# Mutations in a minibinder against an archaeal peptidase S26 protein

The target was a peptidase S26 domain-containing protein from Archaea.

Target sequence: MSLGFVLVEYMSTIPIRINGDSMWPTFRDGDIIECQTYVGQIVNIGDIIVFPRPNLSNSILVKRVISINNDQCIVEGDNPDPNASTDSHNFGPINISSIIAIRHTDNPV

Starting binder sequence: PMTEEERLVRQAEEAYEAGDEEAFERIAEQLMELLGEEDAEVVLSKVIAAVAVSLGRIFELPDNQ

Structure prediction before any mutation:
Amino acid sequence: MSLGFVLVEYMSTIPIRINGDSMWPTFRDGDIIECQTYVGQIVNIGDIIVFPRPNLSNSILVKRVISINNDQCIVEGDNPDPNASTDSHNFGPINISSIIAIRHTDNPV
Amino acid sequence: PMTEEERLVRQAEEAYEAGDEEAFERIAEQLMELLGEEDAEVVLSKVIAAVAVSLGRIFELPDNQ
């Protein structure tokens, strides 16, 4: 069994360094946040997910889940500046199967 | 039984952990041929994250928005 497949079957915590301002003010450039590796957990609106940008290699993003439909979700950056975030406004929904890591919201208000 | 995808994933993990950039790139090309570019990118990103977790490293996001 490969290391990658073992980790897919087990939830573990992964520290992730934020790069850029798309989640300002929730997260700042350089912040280290704790996420869980994604192994098929339920995704909720308001959760933060880490995933490869569709159709662009070497681009891995962190965004907030805004809506969920079947096996896809709509994501947005928290930064109110529309130029600060490349998200579902640019590339549409993403497949939940592409999620690498997830962080459940502490405060859904 | 181990599928071709599972075998390539295992090889990619071993190459990445060893720092063998040339081997990792060759395996990445094989995954792209097998799965297509978009699906291979998801798989390779999960490999990098899994090795980071295994080694106790911080997963560094690329510089983007």

All structures and outcomes described here were computed, and none was tested experimentally.

Candidate 1. The predicted effect of F59Y with P62K on affinity was detrimental relative to the starting design, the initial baseline. The mutations added a ring hydroxyl and a positive charge to the binder's C-terminal loop. Neither design could be placed reliably on the target, so contacts offered no explanation.

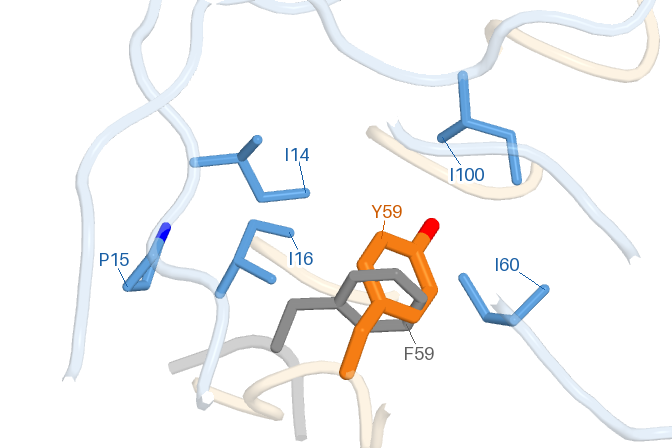
F59Y with target Ile14, Pro15, Ile16, Ile60 and Ile100, showing the old side chain in gray, the new one in orange and target residues in blue. The close-ups each come from a single predicted structure, whose polar contacts are dashed; the text counts only contacts that most of the models share.

Candidate 2. On this prediction, S45E with P62K would make binding weaker. A small polar residue in the binder's third helix became acidic, and the loop proline became a flexible lysine. The binding mode remained undefined, and both mutations were dropped.

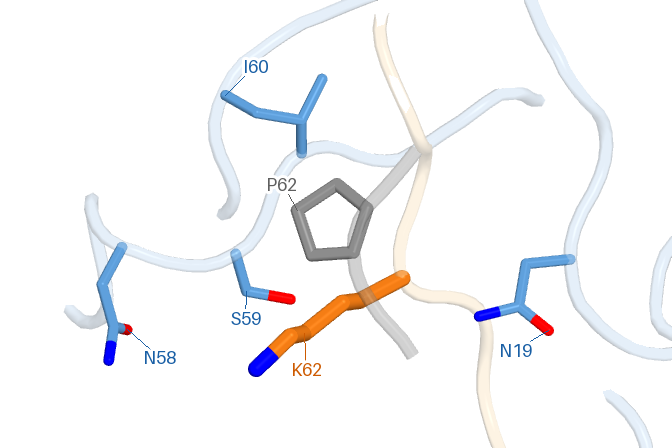
P62K with target Asn19, Asn58, Ser59 and Ile60.

Candidate 3. Modelled affinity with E38L and P62L was compromised. Leucines replaced a charge in the third helix and the loop proline, but the added hydrophobic surface yielded no dependable interface.

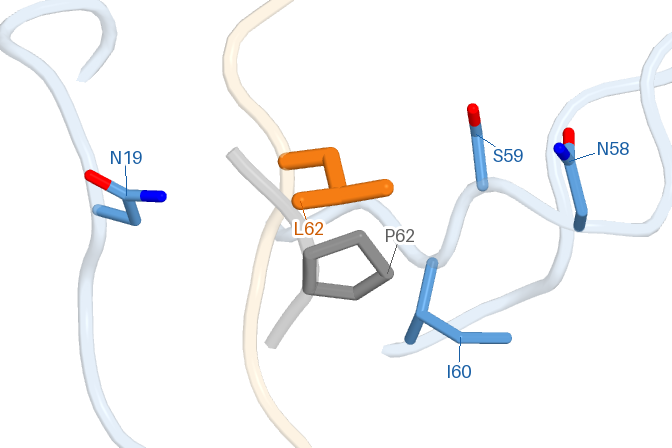
P62L with target Asn19, Asn58, Ser59 and Ile60.

Candidate 4. S45Y with R57M, placed in the baseline, seemed inconsequential for predicted binding. The third helix gained an aromatic ring and the loop lost a positive charge. Placement stayed uncertain, and the baseline was retained.

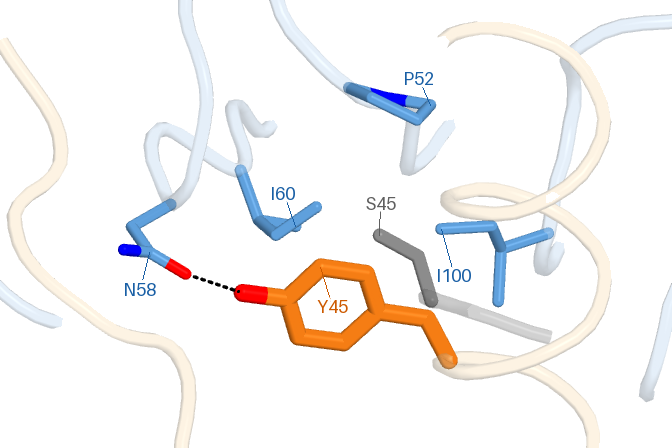
S45Y with target Pro52, Asn58, Ile60 and Ile100.

Candidate 5. The computed effect of A50W with S54F on affinity was detrimental. Two small residues one turn apart in the third helix became bulky aromatics. Crowding was possible, but no trustworthy complex was available to show it.

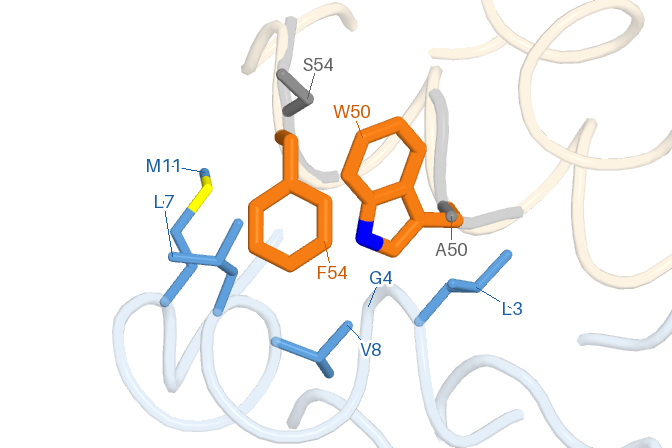
A50W and S54F with target Leu3, Gly4, Leu7, Val8 and Met11, the old binder overlaid on the new pose.

Candidate 6. V51I with L61Q was predicted to weaken binding. The first slightly enlarged a hydrophobic residue in the third helix, and the second made a loop residue polar. Their effects could not be separated or traced to contacts.

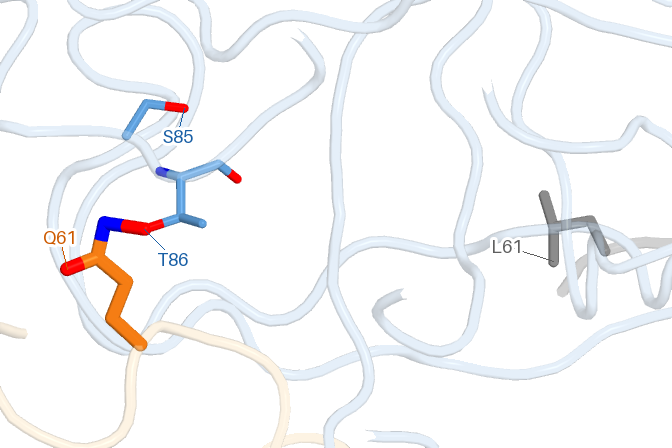
L61Q with target Ser85 and Thr86, the old binder overlaid on the new pose.

Candidate 7. Expected affinity with V53K was compromised. A compact hydrophobic side chain in the third helix became long and charged. This suggested a preference for a nonpolar residue there, although the interface was still unresolved.

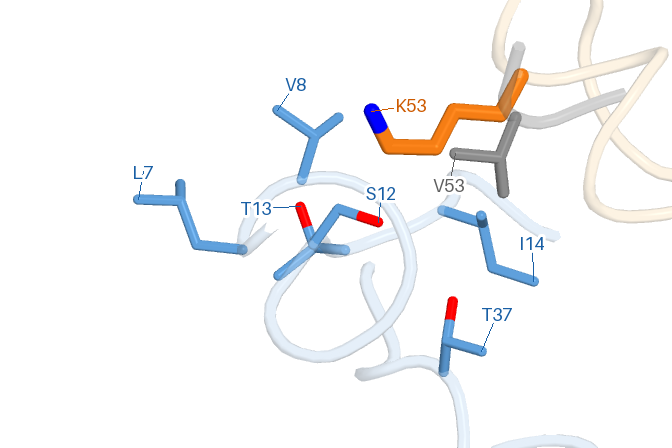
V53K with target Leu7, Val8, Ser12, Thr13, Ile14 and Thr37.

Candidate 8. In the baseline, I58L appeared unfavorable to modelled binding. Leucine preserved the size and hydrophobicity of this loop residue while moving its branch point. Side-chain shape may therefore have mattered, though no reliable contacts confirmed it.

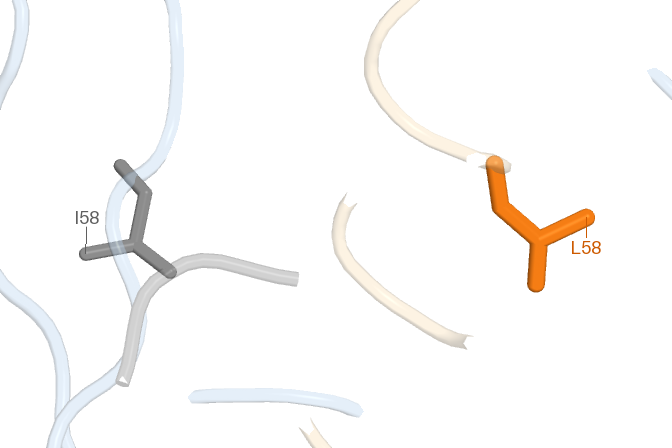
I58L with the old binder overlaid on the new pose and no target residue near enough to draw.

Candidate 9. E6V with S54W had a detrimental effect on predicted affinity. The first helix lost a negative charge, and position 54 in the third again received a large ring. The binder found no settled position, leaving the cause unknown.

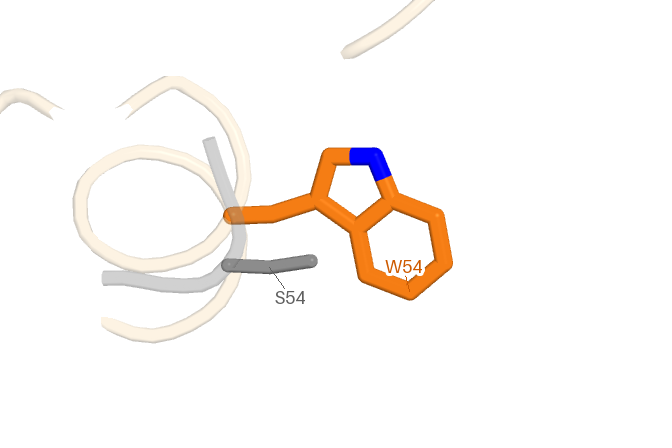
S54W with the old binder overlaid on the new pose and no target residue within drawing range.

Candidate 10. According to the prediction, E60D would weaken binding. Aspartate kept the loop's negative charge on a side chain one methylene shorter. Lost reach was a plausible cause, but no partner could be identified. The starting design remained the baseline.

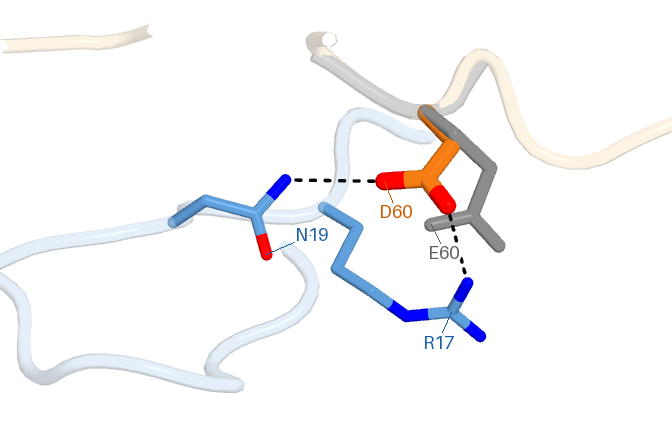
E60D with target Arg17 and Asn19.

Candidate 11. Predicted affinity with A49M and F59Y was greatly improved. A well-defined complex emerged where there had been none. Binder Met49, in the third helix, lay against target Ile14, Thr37, Ile100 and Ala101, a largely nonpolar patch that a long, flexible side chain could plausibly fill better than alanine. In the loop, binder Tyr59 rested on target Ile14 and Ile16 and formed backbone-to-backbone hydrogen bonds with Pro15 and Arg17 of the same target strand. This comparison did not divide the credit, and both mutations entered the baseline.

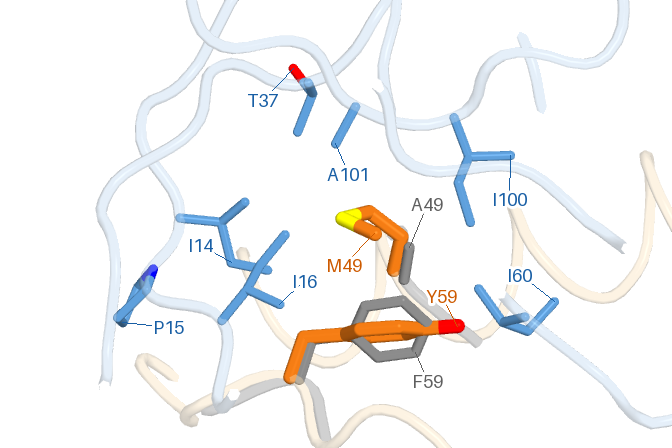
F59Y and A49M with target Ile14, Pro15, Ile16, Thr37, Ile60, Ile100 and Ala101.

Candidate 12. P62K, placed in the new baseline, seemed favorable to predicted binding. Binder Pro62 had packed against target Ile60, whereas Lys62 only grazed target Asn19 and Asn58, so contacts did not explain the gain. The mutation was kept. This design differed from candidate 1 only by A49M, which pointed to an important role for Met49 and suggested that Lys62 helped once the binder was anchored.

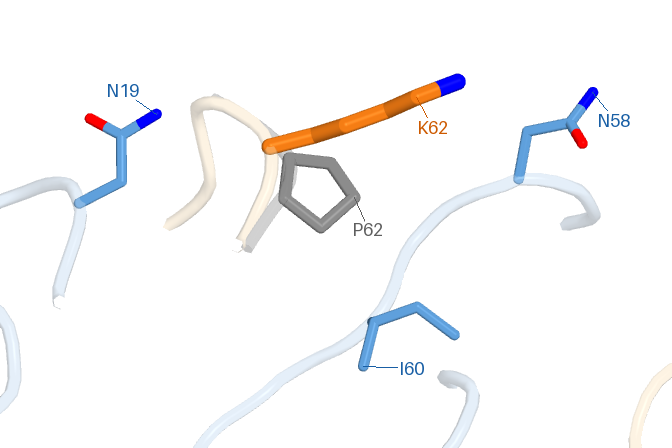
P62K with target Asn19, Asn58 and Ile60.

Candidate 13. The modelled effect of M49I with I58P on affinity was strongly detrimental. The shorter, branched Ile49 of the binder retained target Ile14 and Ile100 but lost Thr37 and Ala101. Binder Pro58 kept target Pro15 and met Ile32, but gave up Ile16 and Arg17. Binder Tyr59 also shifted from target Ile14 to Ile60. A new hydrogen bond from binder Gln65 to target Thr86 evidently did not compensate, and the pair was discarded.

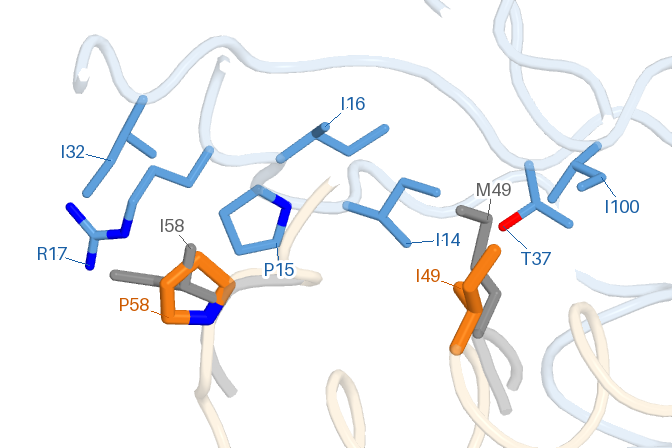
M49I and I58P with target Ile14, Pro15, Ile16, Arg17, Ile32, Thr37 and Ile100.

Candidate 14. On this prediction, I58P alone would make binding weaker. Binder Ile58 had covered target Pro15, Ile16 and Arg17, while proline reached only Pro15. Reduced coverage of the strand probably outweighed a new hydrogen bond from binder Lys46 to the backbone of target Tyr38. The decline was smaller than in candidate 13, implying that M49I had carried its own cost. The baseline was unchanged.

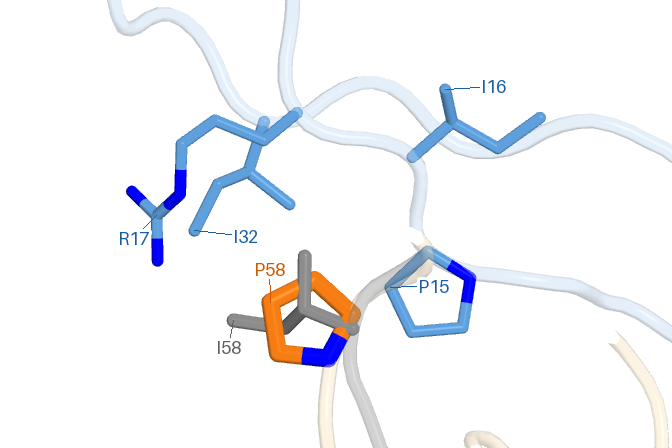
I58P with target Pro15, Ile16, Arg17 and Ile32.

Candidate 15. Computed affinity with S45E and S54A, both in the third helix, was greatly improved. Binder Ser45 had touched only target Ile100, whereas Glu45 also reached Ile60, presumably through its longer aliphatic stem. Binder Ser54 had lacked a steady partner, and Ala54 just brushed target Leu7, although alanine may also have stabilized the helix. Elsewhere, binder Lys46 gained a hydrogen bond to the backbone of target Tyr38, and binder Lys62 paired its backbone with that of target Ile60, while binder Leu61 lost contact with that isoleucine. Neither mutation was tested alone, and S45E had been part of the unfavorable candidate 2, so any benefit from it may have depended on context. Both were kept.

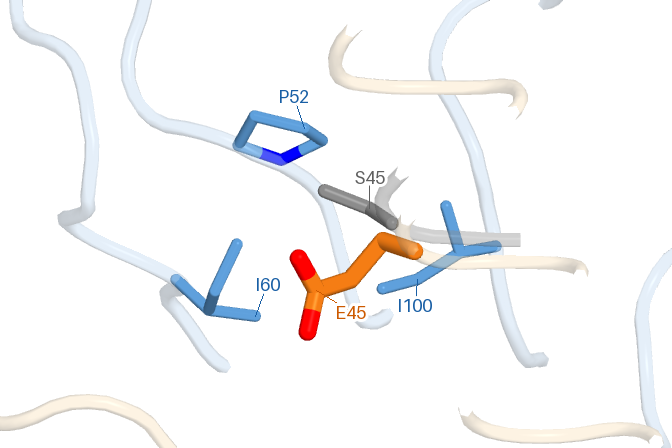
S45E with target Pro52, Ile60 and Ile100.

Candidate 16. Y59Q with K62G, placed in the baseline, appeared highly unfavorable to predicted binding. Binder Tyr59 had covered target Ile14 and Ile16, binder Lys62 had lain against target Asn58 and Ile60, and both had made backbone hydrogen bonds. After mutation, the complex was no longer well defined. Glutamine and glycine could in principle form the same backbone bonds, so lost packing or a more mobile loop was the likelier cause. Both mutations were rejected.

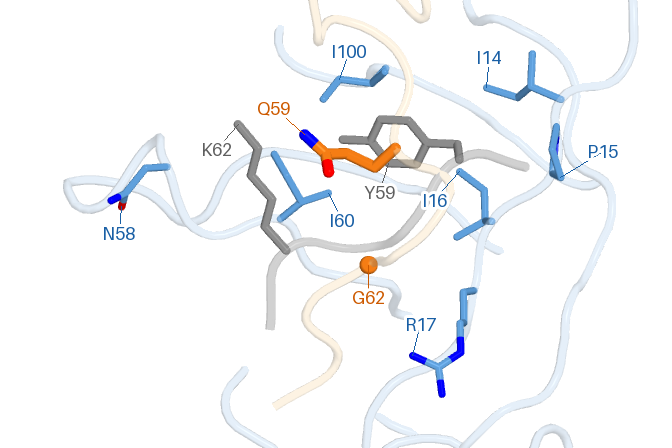
Y59Q and K62G with target Ile14, Pro15, Ile16, Arg17, Asn58, Ile60 and Ile100.

The best design overall was candidate 15, which carried S45E, A49M, S54A, F59Y and P62K and was predicted to bind far better than the starting design.

Final binder sequence: PMTEEERLVRQAEEAYEAGDEEAFERIAEQLMELLGEEDAEVVLEKVIMAVAVALGRIYELKDNQ

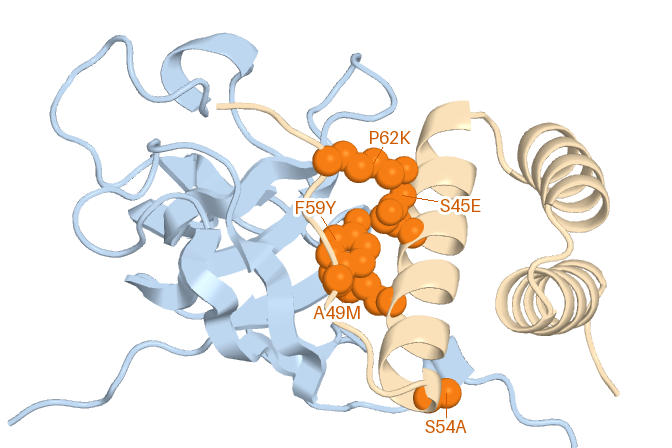
The final complex, with the target in pale blue, the binder in pale orange and side chains that differ from the start as orange spheres.

The predictions favored a binder that laid a helix across the target's nonpolar surface. The best-supported choice was a long, flexible methionine at binder position 49, which ended against target Ile100 and Ala101. Binder Glu45, reaching target Ile60 and Ile100, was favored jointly with a small Ala54. Among unchanged binder residues, Lys46, Val47 and Ala50 gathered around target Val8, and nonpolar Val53 met target Ser12 and Ile14. Binder Val9 and Glu13 added contacts from the first helix with target residues 6 to 8.

They also favored a loop that combined backbone hydrogen bonds with hydrophobic packing along the target strand from Ile14 to Ile18. On the binder, this meant a β-branched Ile58, an aromatic Tyr59, a Glu60 long enough to form a salt bridge with target Arg17, and a nonpolar Leu61, followed by Lys62 pairing with target Ile60. The predictions argued against lysine at binder position 53, leucine or proline at 58, aspartate at 60 and probably isoleucine at 49. Large aromatics at 50 and 54, glutamine at 59 or 61, and glycine or leucine at 62 were also disfavored, though only in paired mutations.